# Designing a minibinder for a putative quinol monooxygenase

The target is a putative quinol monooxygenase from Betaproteobacteria.

Target sequence: MPVTRINKFEAKDGMAASLHEFLKSIVPLIEQSEGCHSCQILQNQDSRNEFVALEVWDSVSAHQASVKNIPPEKIGAVMPLLARPPGGSYYAA

Starting binder: MSKHERENLAYIEELEKALLELAEKYGLLEEAKEMLEEAKKDPDYNGFSVFWLIYKIKKAKEAQ

Predicted starting complex, target first:
């Protein structure tokens, strides 16, 4: 059964636009990953520094494997934009 | 254990080794070990968790 991953990202003050563009730029890499059904980036309208990635995957392990498809230099480039480490949970319908 | 699960664990171990090697080079090995031990308590511990620690070790080096 598919699982939903909801992953939260918070930008440092002044970095919201940069973080938004970064997250949108990795969507194709996530969507092409084995087991990905969908990936959508959402921005909180009341807290503009806060974003979520709403993803549907074949399994928890398929989602976890997807990090290998993101070039390490892109992962390194996002870290300075973040106010805190990203984190998330898995949900079943 | 599935193929993905085995490969995921191997990748995380590779990242953990890279973190500790970098931290040792910077003279921050014990700090990195403590951070890693604490990070592993999070049920959402994953590959991004290790990339975050690598970033933190680099920032700590810059502060020296």
């Amino acid at each position: 059964m598919p699982v939903t991953r909801i992953n939260k990202f918070e930008a440092k003050d002044g970095m919201a636009a940069s973080l938004h563009e970064f997250l949108k730029s990795i969507v194709p890499l996530i969507e092409q990953s084995e087991g990905c059904h969908s990936c959508q980036i959402l921005q909180n309208q009341d807290s503009r520094n806060e974003f979520v990635a709403l993803e549907v995957w074949d399994s928890v392990s398929a989602h976890q494997a997807s990090v290998k498809n993101i070039p390490p230099e892109k992962i390194g480039a996002v870290m300075p934009l973040l106010a805190r480490p990203p984190g998330g949970s898995y949900y079943a319908a | 254990m599935s193929k993905h699960e085995r490969e995921n664990l191997a990748y995380i171990e590779e990242l953990e080794k890279a973190l500790l090697e970098l931290a040792e080079k910077y003279g921050l090995l014990e700090e990195a070990k403590e951070m890693l031990e604490e990070a592993k308590k999070d049920p959402d511990y994953n590959g991004f968790s290790v990339f975050w620690l690598i970033y933190k070790i680099k920032k700590a080096k810059e502060a020296q």

All structures here are computed, and every effect on binding is a prediction that has not been tested experimentally.

## The helices and the loop

The first variant carries Y55N in the binder's helix 3, and its predicted affinity falls. Y55 lies against target M79 and P80, whereas asparagine reaches only M79. Nearby, binder F48 trades target I75 for V78, and binder W52 picks up target P86. A short polar side chain is probably a poor substitute for a ring on this nonpolar surface.

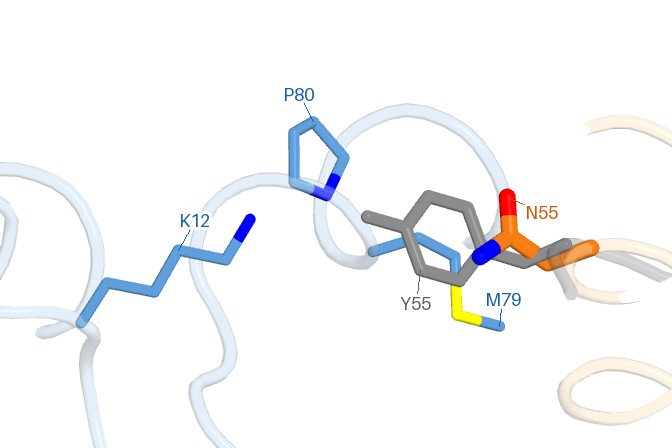
Y55N beside target M79 and P80, with the old side chain in gray, the new one in orange and target residues in blue. Each close-up shows one of several predicted models, with close polar atoms joined by dashes; only those that persist from model to model count as bonds in the text.

With N8M, in helix 1, the modelled interaction gets much weaker. N8 hydrogen-bonds to the backbone of target S61 and A65 and rests against Q64 and A65. The variant cannot be placed reliably on the target, so its contacts are unknown, but methionine may be too long for this close approach.

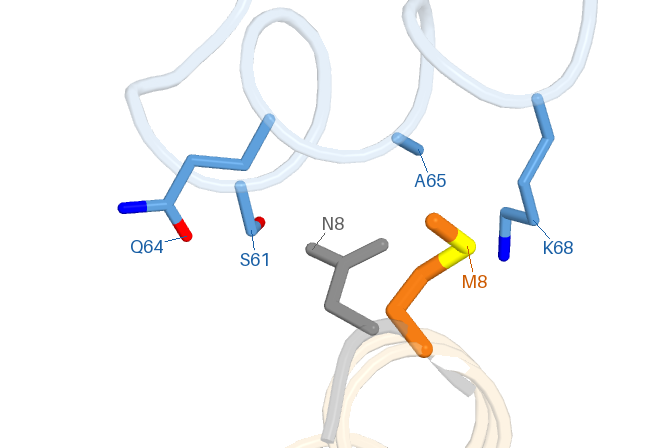
N8M laid onto the earlier design's pose, near target S61, Q64, A65 and K68.

D44P, in the loop before helix 3, sends predicted affinity sharply down. D44 forms a salt bridge with target R5 and a hydrogen bond to the backbone of G88. Proline keeps neither and touches target Q64 as the binder shifts. Binder D42 takes over the pairing with R5, but H4 and N8 in helix 1 lose their hold on target S61. The aspartate appears to help position the whole binder.

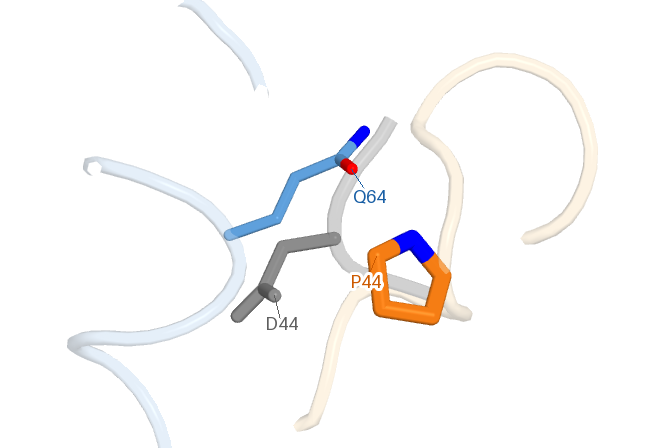
D44P near target Q64, with the old binder laid onto the new pose.

## Position 48 and helix 1

Predicted affinity rises with F48I, in helix 3. Phenylalanine contacts target V67, I70 and I75, while isoleucine keeps V67 and I75 and exchanges I70 for P86. The compact, branched side chain may fit this hydrophobic patch more comfortably, even though binder N8 loses its hydrogen bond to target A65. This variant becomes the working design.

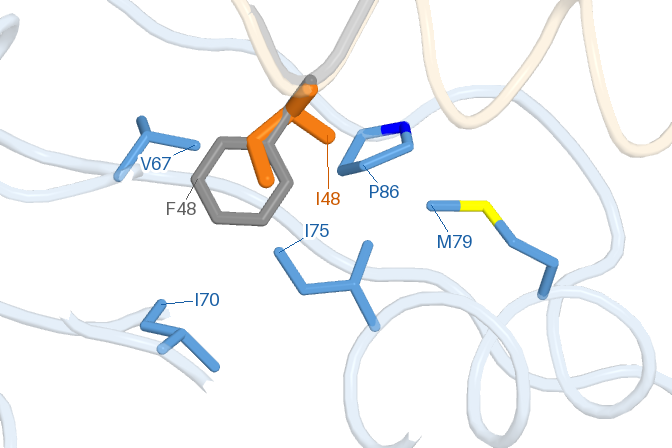
F48I among target V67, I70, I75, M79 and P86.

N8Y+I48F makes the modelled interaction far weaker. In the working design, N8 sits against target Q64 and A65, and I48 against V67, I75 and P86. With rings at both positions, no dependable binding arrangement emerges. Crowding is plausible, although this pair cannot show how much each mutation contributes.

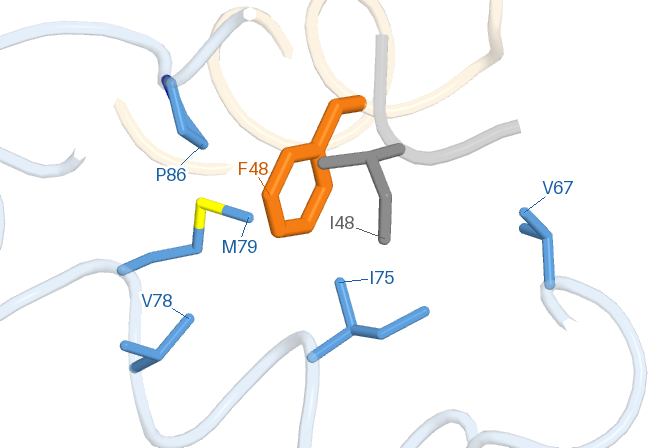
I48F, from the N8Y+I48F variant, with target V67, I75, V78, M79 and P86.

For H4L+I48F, predicted affinity is essentially unchanged. H4, in helix 1, touches target E34, S61, A62 and A65, but leucine retains only S61. The restored F48 keeps target I75 and P86 and swaps V67 for M79, while binder F51 loses target P72. The contacts do not explain why these losses cost so little, and the two mutations may offset each other. The working design keeps H4 and I48.

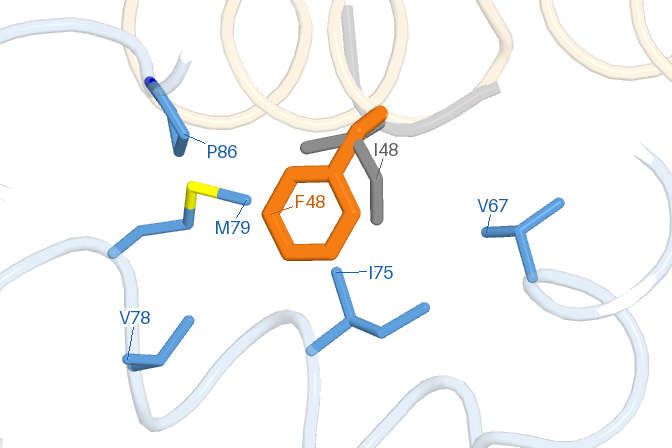
I48F, from the H4L+I48F variant, with target V67, I75, V78, M79 and P86.

## Charged contacts and their neighbors

A large fall in predicted affinity follows E7F+D44A. E7, in helix 1, forms a salt bridge with target K68, whereas phenylalanine finds no lasting partner. Alanine gives up the bonds from D44 to target R5 and G88 and lies against Q64. The binder shifts: its D42 pairs with R5 and its Y45 reaches target N7 and P86, while its N8 and Y11 lose contacts along the target helix. Removing either acidic side chain could contribute.

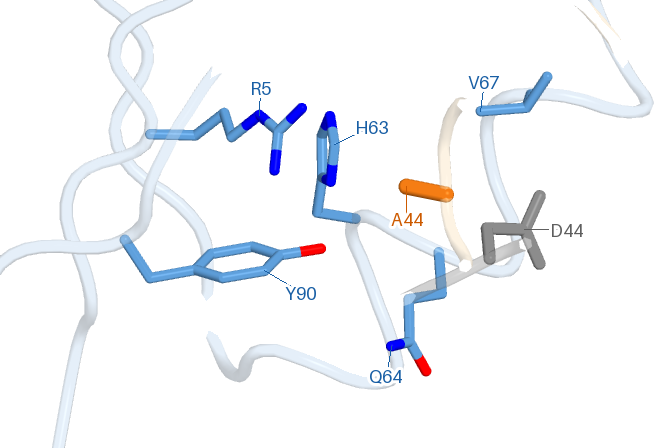
D44A near target R5, Q64, V67 and Y90, with the old binder laid onto the new pose.

The modelled interaction weakens with Y55M. Like asparagine, methionine keeps target M79 but loses P80, which suggests that hydrophobic character alone cannot replace the broad ring. Binder K59 also comes close to target K12, a potentially repulsive pairing, and binder N8 slips off target A65.

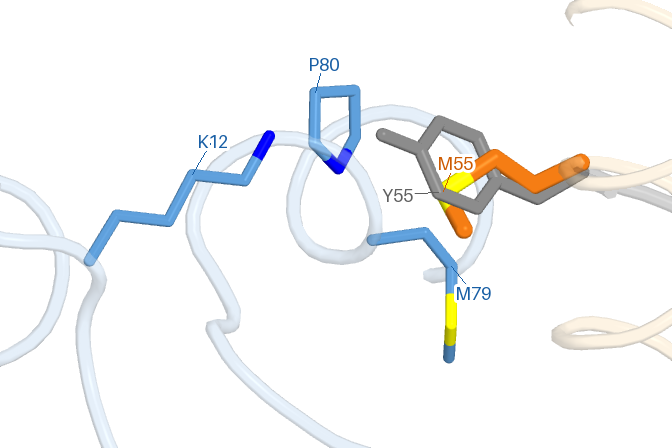
Y55M beside target K12, M79 and P80.

When D44Q+F51M is introduced, predicted affinity drops steeply. Glutamine hydrogen-bonds to target R5 and touches Y90, but the salt bridge and the bond to the G88 backbone are gone. In helix 3, F51 spans target P72 and I75, while methionine covers only I75. Both the lost charge and the reduced packing are likely costs, and their shares cannot be separated.

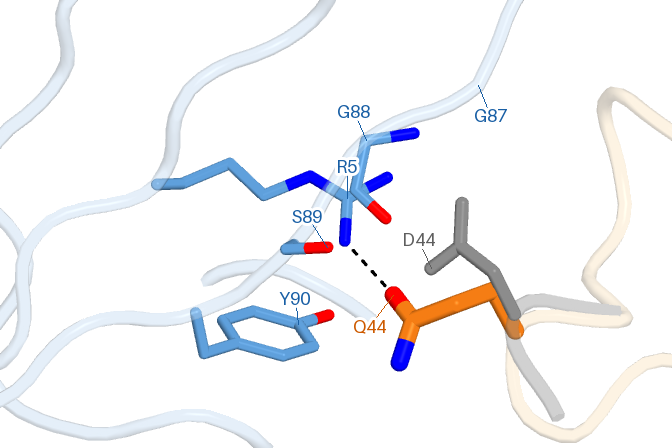
D44Q with target R5, G87, G88, S89 and Y90.

N8Y on its own lowers predicted affinity. Asparagine contacts target Q64 and A65, and tyrosine retains only Q64. Together with the methionine result, this suggests little room for a large side chain. The fall is smaller than with N8Y+I48F, so restoring phenylalanine probably added to the loss in that variant.

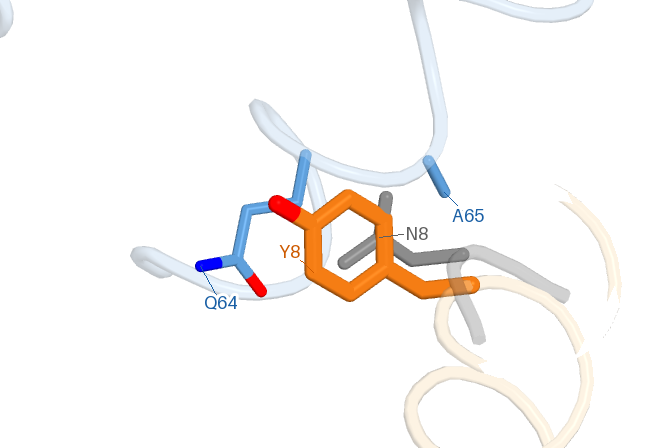
N8Y beside target Q64 and A65.

E7W leaves the modelled interaction much weaker. The glutamate lies along target K68 and pairs with its positive charge, whereas the tryptophan variant has no well-defined position on the target. A bulky, uncharged ring seems ill suited to this site, in keeping with the earlier variant containing E7F.

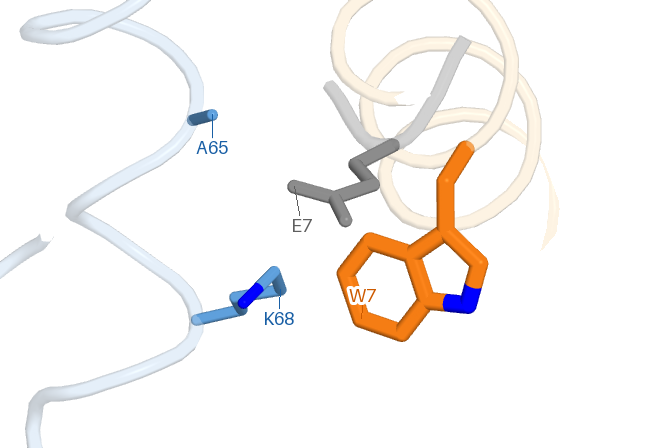
E7W laid onto the earlier design's pose, near target A65 and K68.

## Positions in and outside the interface

With N8A+L53A, the modelled interaction gets stronger. A8 touches target Q64 and A65 just as N8 does, and position 53, in helix 3, has no persistent target contact before or after. The contacts therefore do not explain the gain. Alanine is small and favors helices, which could suit position 8, but neither mutation is tested alone. Both join F48I in the working design.

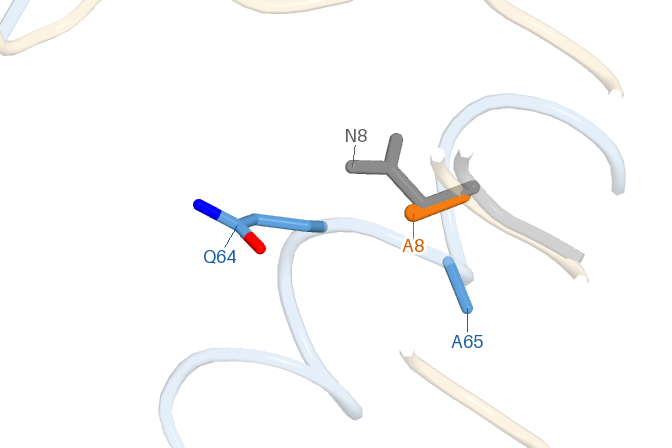
N8A beside target Q64 and A65.

Reversing the loop's charge with D44R reduces predicted affinity. The salt bridge to target R5 and the hydrogen bond to G88 disappear, and arginine merely grazes G88 and S89. Binder W52 gains target P86, while binder A8 loses target A65. A positive side chain cannot pair with R5 as aspartate does, which probably accounts for the decline.

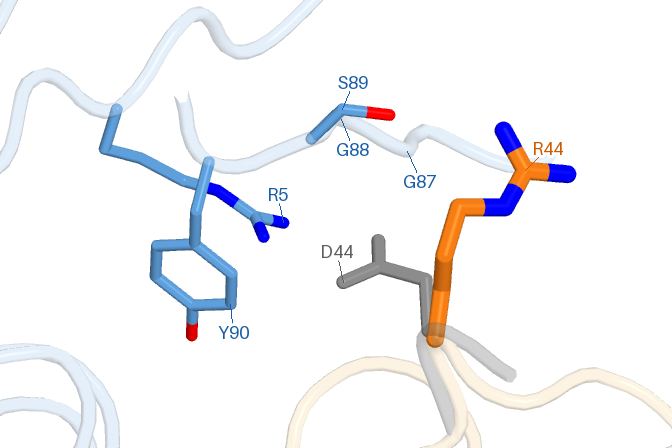
D44R with target R5, G87, G88, S89 and Y90.

Predicted affinity falls a long way with D44I+F51I. I44 rests on target Y90 and makes neither of the aspartate's bonds to R5 and G88. I51 keeps target I75 but misses P72, and binder I48 loses its own contact with I75. As with D44Q+F51M, the loop's anchor and the aromatic packing change together, so neither can be singled out.

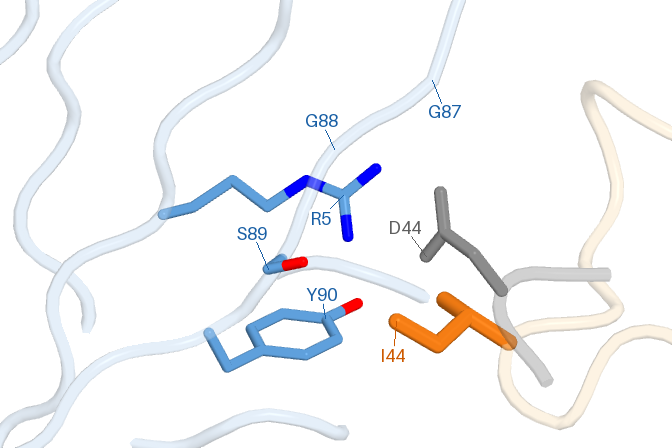
D44I with target R5, G87, G88, S89 and Y90.

K40R+I57V leaves predicted affinity about where it was. Neither position 40, in helix 2, nor position 57, in helix 3, holds a lasting target contact in either form. Both mutations preserve the side chain's chemistry, so little effect is unsurprising. They are not carried forward.

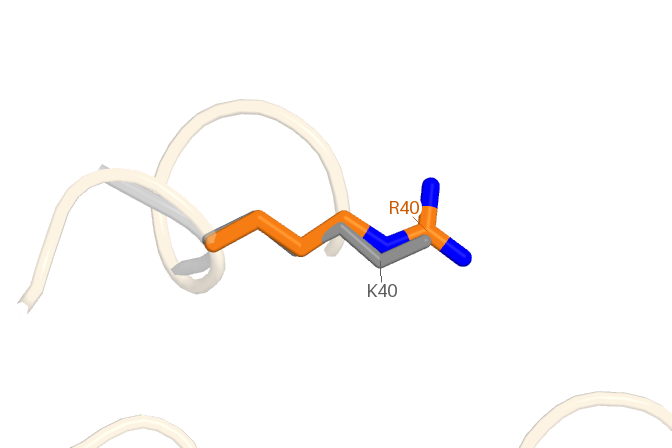
K40R, with no target residue close enough to be drawn.

## Around position 11

Y11W, in helix 1, yields a weaker modelled interaction. Tyrosine lies against target V67 and K68, and tryptophan keeps both and adds I75. However, binder A8 loses target A65. The larger ring may gain its extra contact by disturbing the fit of the helix.

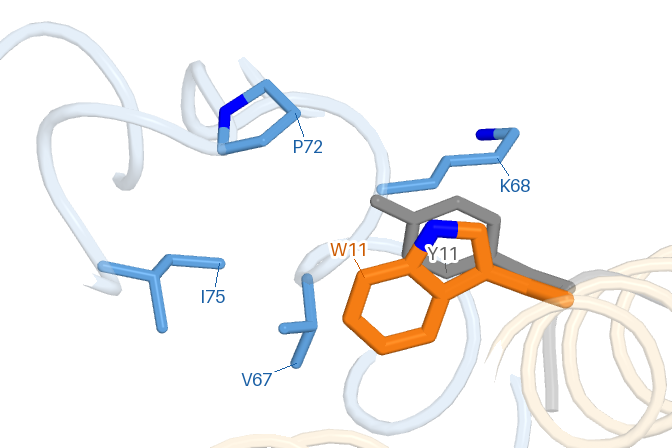
Y11W among target V67, K68, P72 and I75.

The variant E7D+Y11K has lower predicted affinity. D7 still touches target K68, as E7 does, but K11 contacts only K68 and gives up the tyrosine's packing on V67. Binder K3 loses its salt bridge to target E34 and approaches K68, and binder A8 leaves target A65. Positive charge gathering near K68 may be unfavorable, although the shorter acid could also matter.

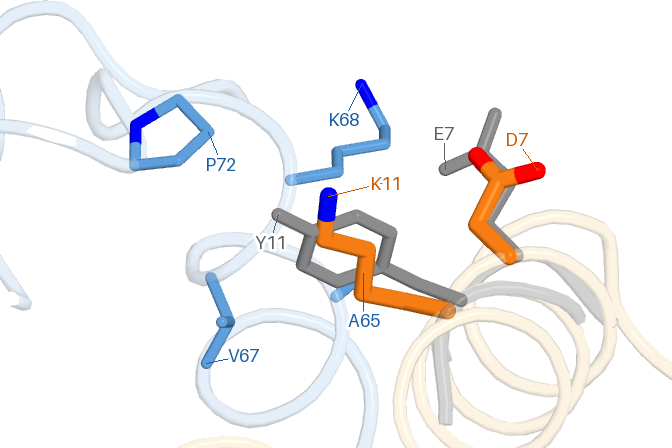
E7D+Y11K near target A65, V67, K68 and P72.

With Y11S+N46H, the modelled interaction weakens greatly. Serine makes no steady contact where tyrosine covers target V67 and K68. In the loop, N46 only brushes target R5, and histidine lightly touches R5 and V67. Binder H4 also loses its hydrogen bond to target E34. Removal of the ring is the likelier cause, but the pair does not isolate it.

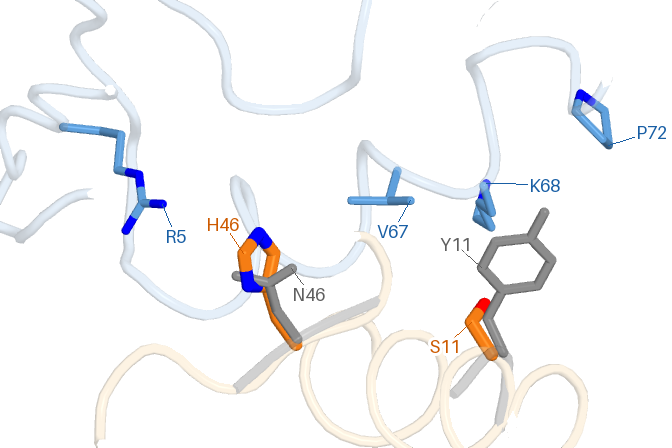
Y11S+N46H near target R5, V67, K68 and P72.

## What the target wants from a binder

The best design overall carries N8A+F48I+L53A. Its predicted affinity is far higher than that of the starting binder, and its interface is modelled with confidence.

Final binder: MSKHEREALAYIEELEKALLELAEKYGLLEEAKEMLEEAKKDPDYNGISVFWAIYKIKKAKEAQ

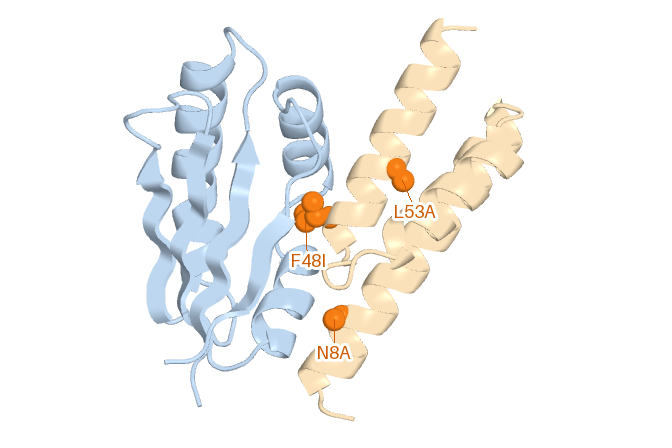
The final complex, with the target in pale blue, the binder in pale orange and the side chains that differ from the start as orange spheres.

The predictions favor aspartate at binder position 44, where it pairs with target R5 and hydrogen-bonds to the G88 backbone. Every variant that replaces it has lower predicted affinity, whether the new residue is nonpolar, neutral and polar, or positive.

Along helix 3, they favor hydrophobic side chains of particular shapes. Isoleucine at 48 fits against target V67, I75 and P86, and tyrosine at 55 covers M79 and P80, where asparagine and methionine fall short. F51 spans target P72 and I75, though it is only replaced together with D44. W52 contacts target M79, L82, R84 and P85, but is never varied.

In helix 1, the predictions favor a small residue at 8 against target Q64 and A65, glutamate at 7 beside K68, and tyrosine at 11 over V67 and K68. Binder K3 and H4 add polar contacts to target E34, although H4 can be replaced without a net loss when I48F accompanies it. The changes to avoid are bulky side chains at 7 or 8, a larger ring or no ring at 11, loss of the ring at 55 and, most consistently, loss of the aspartate at 44.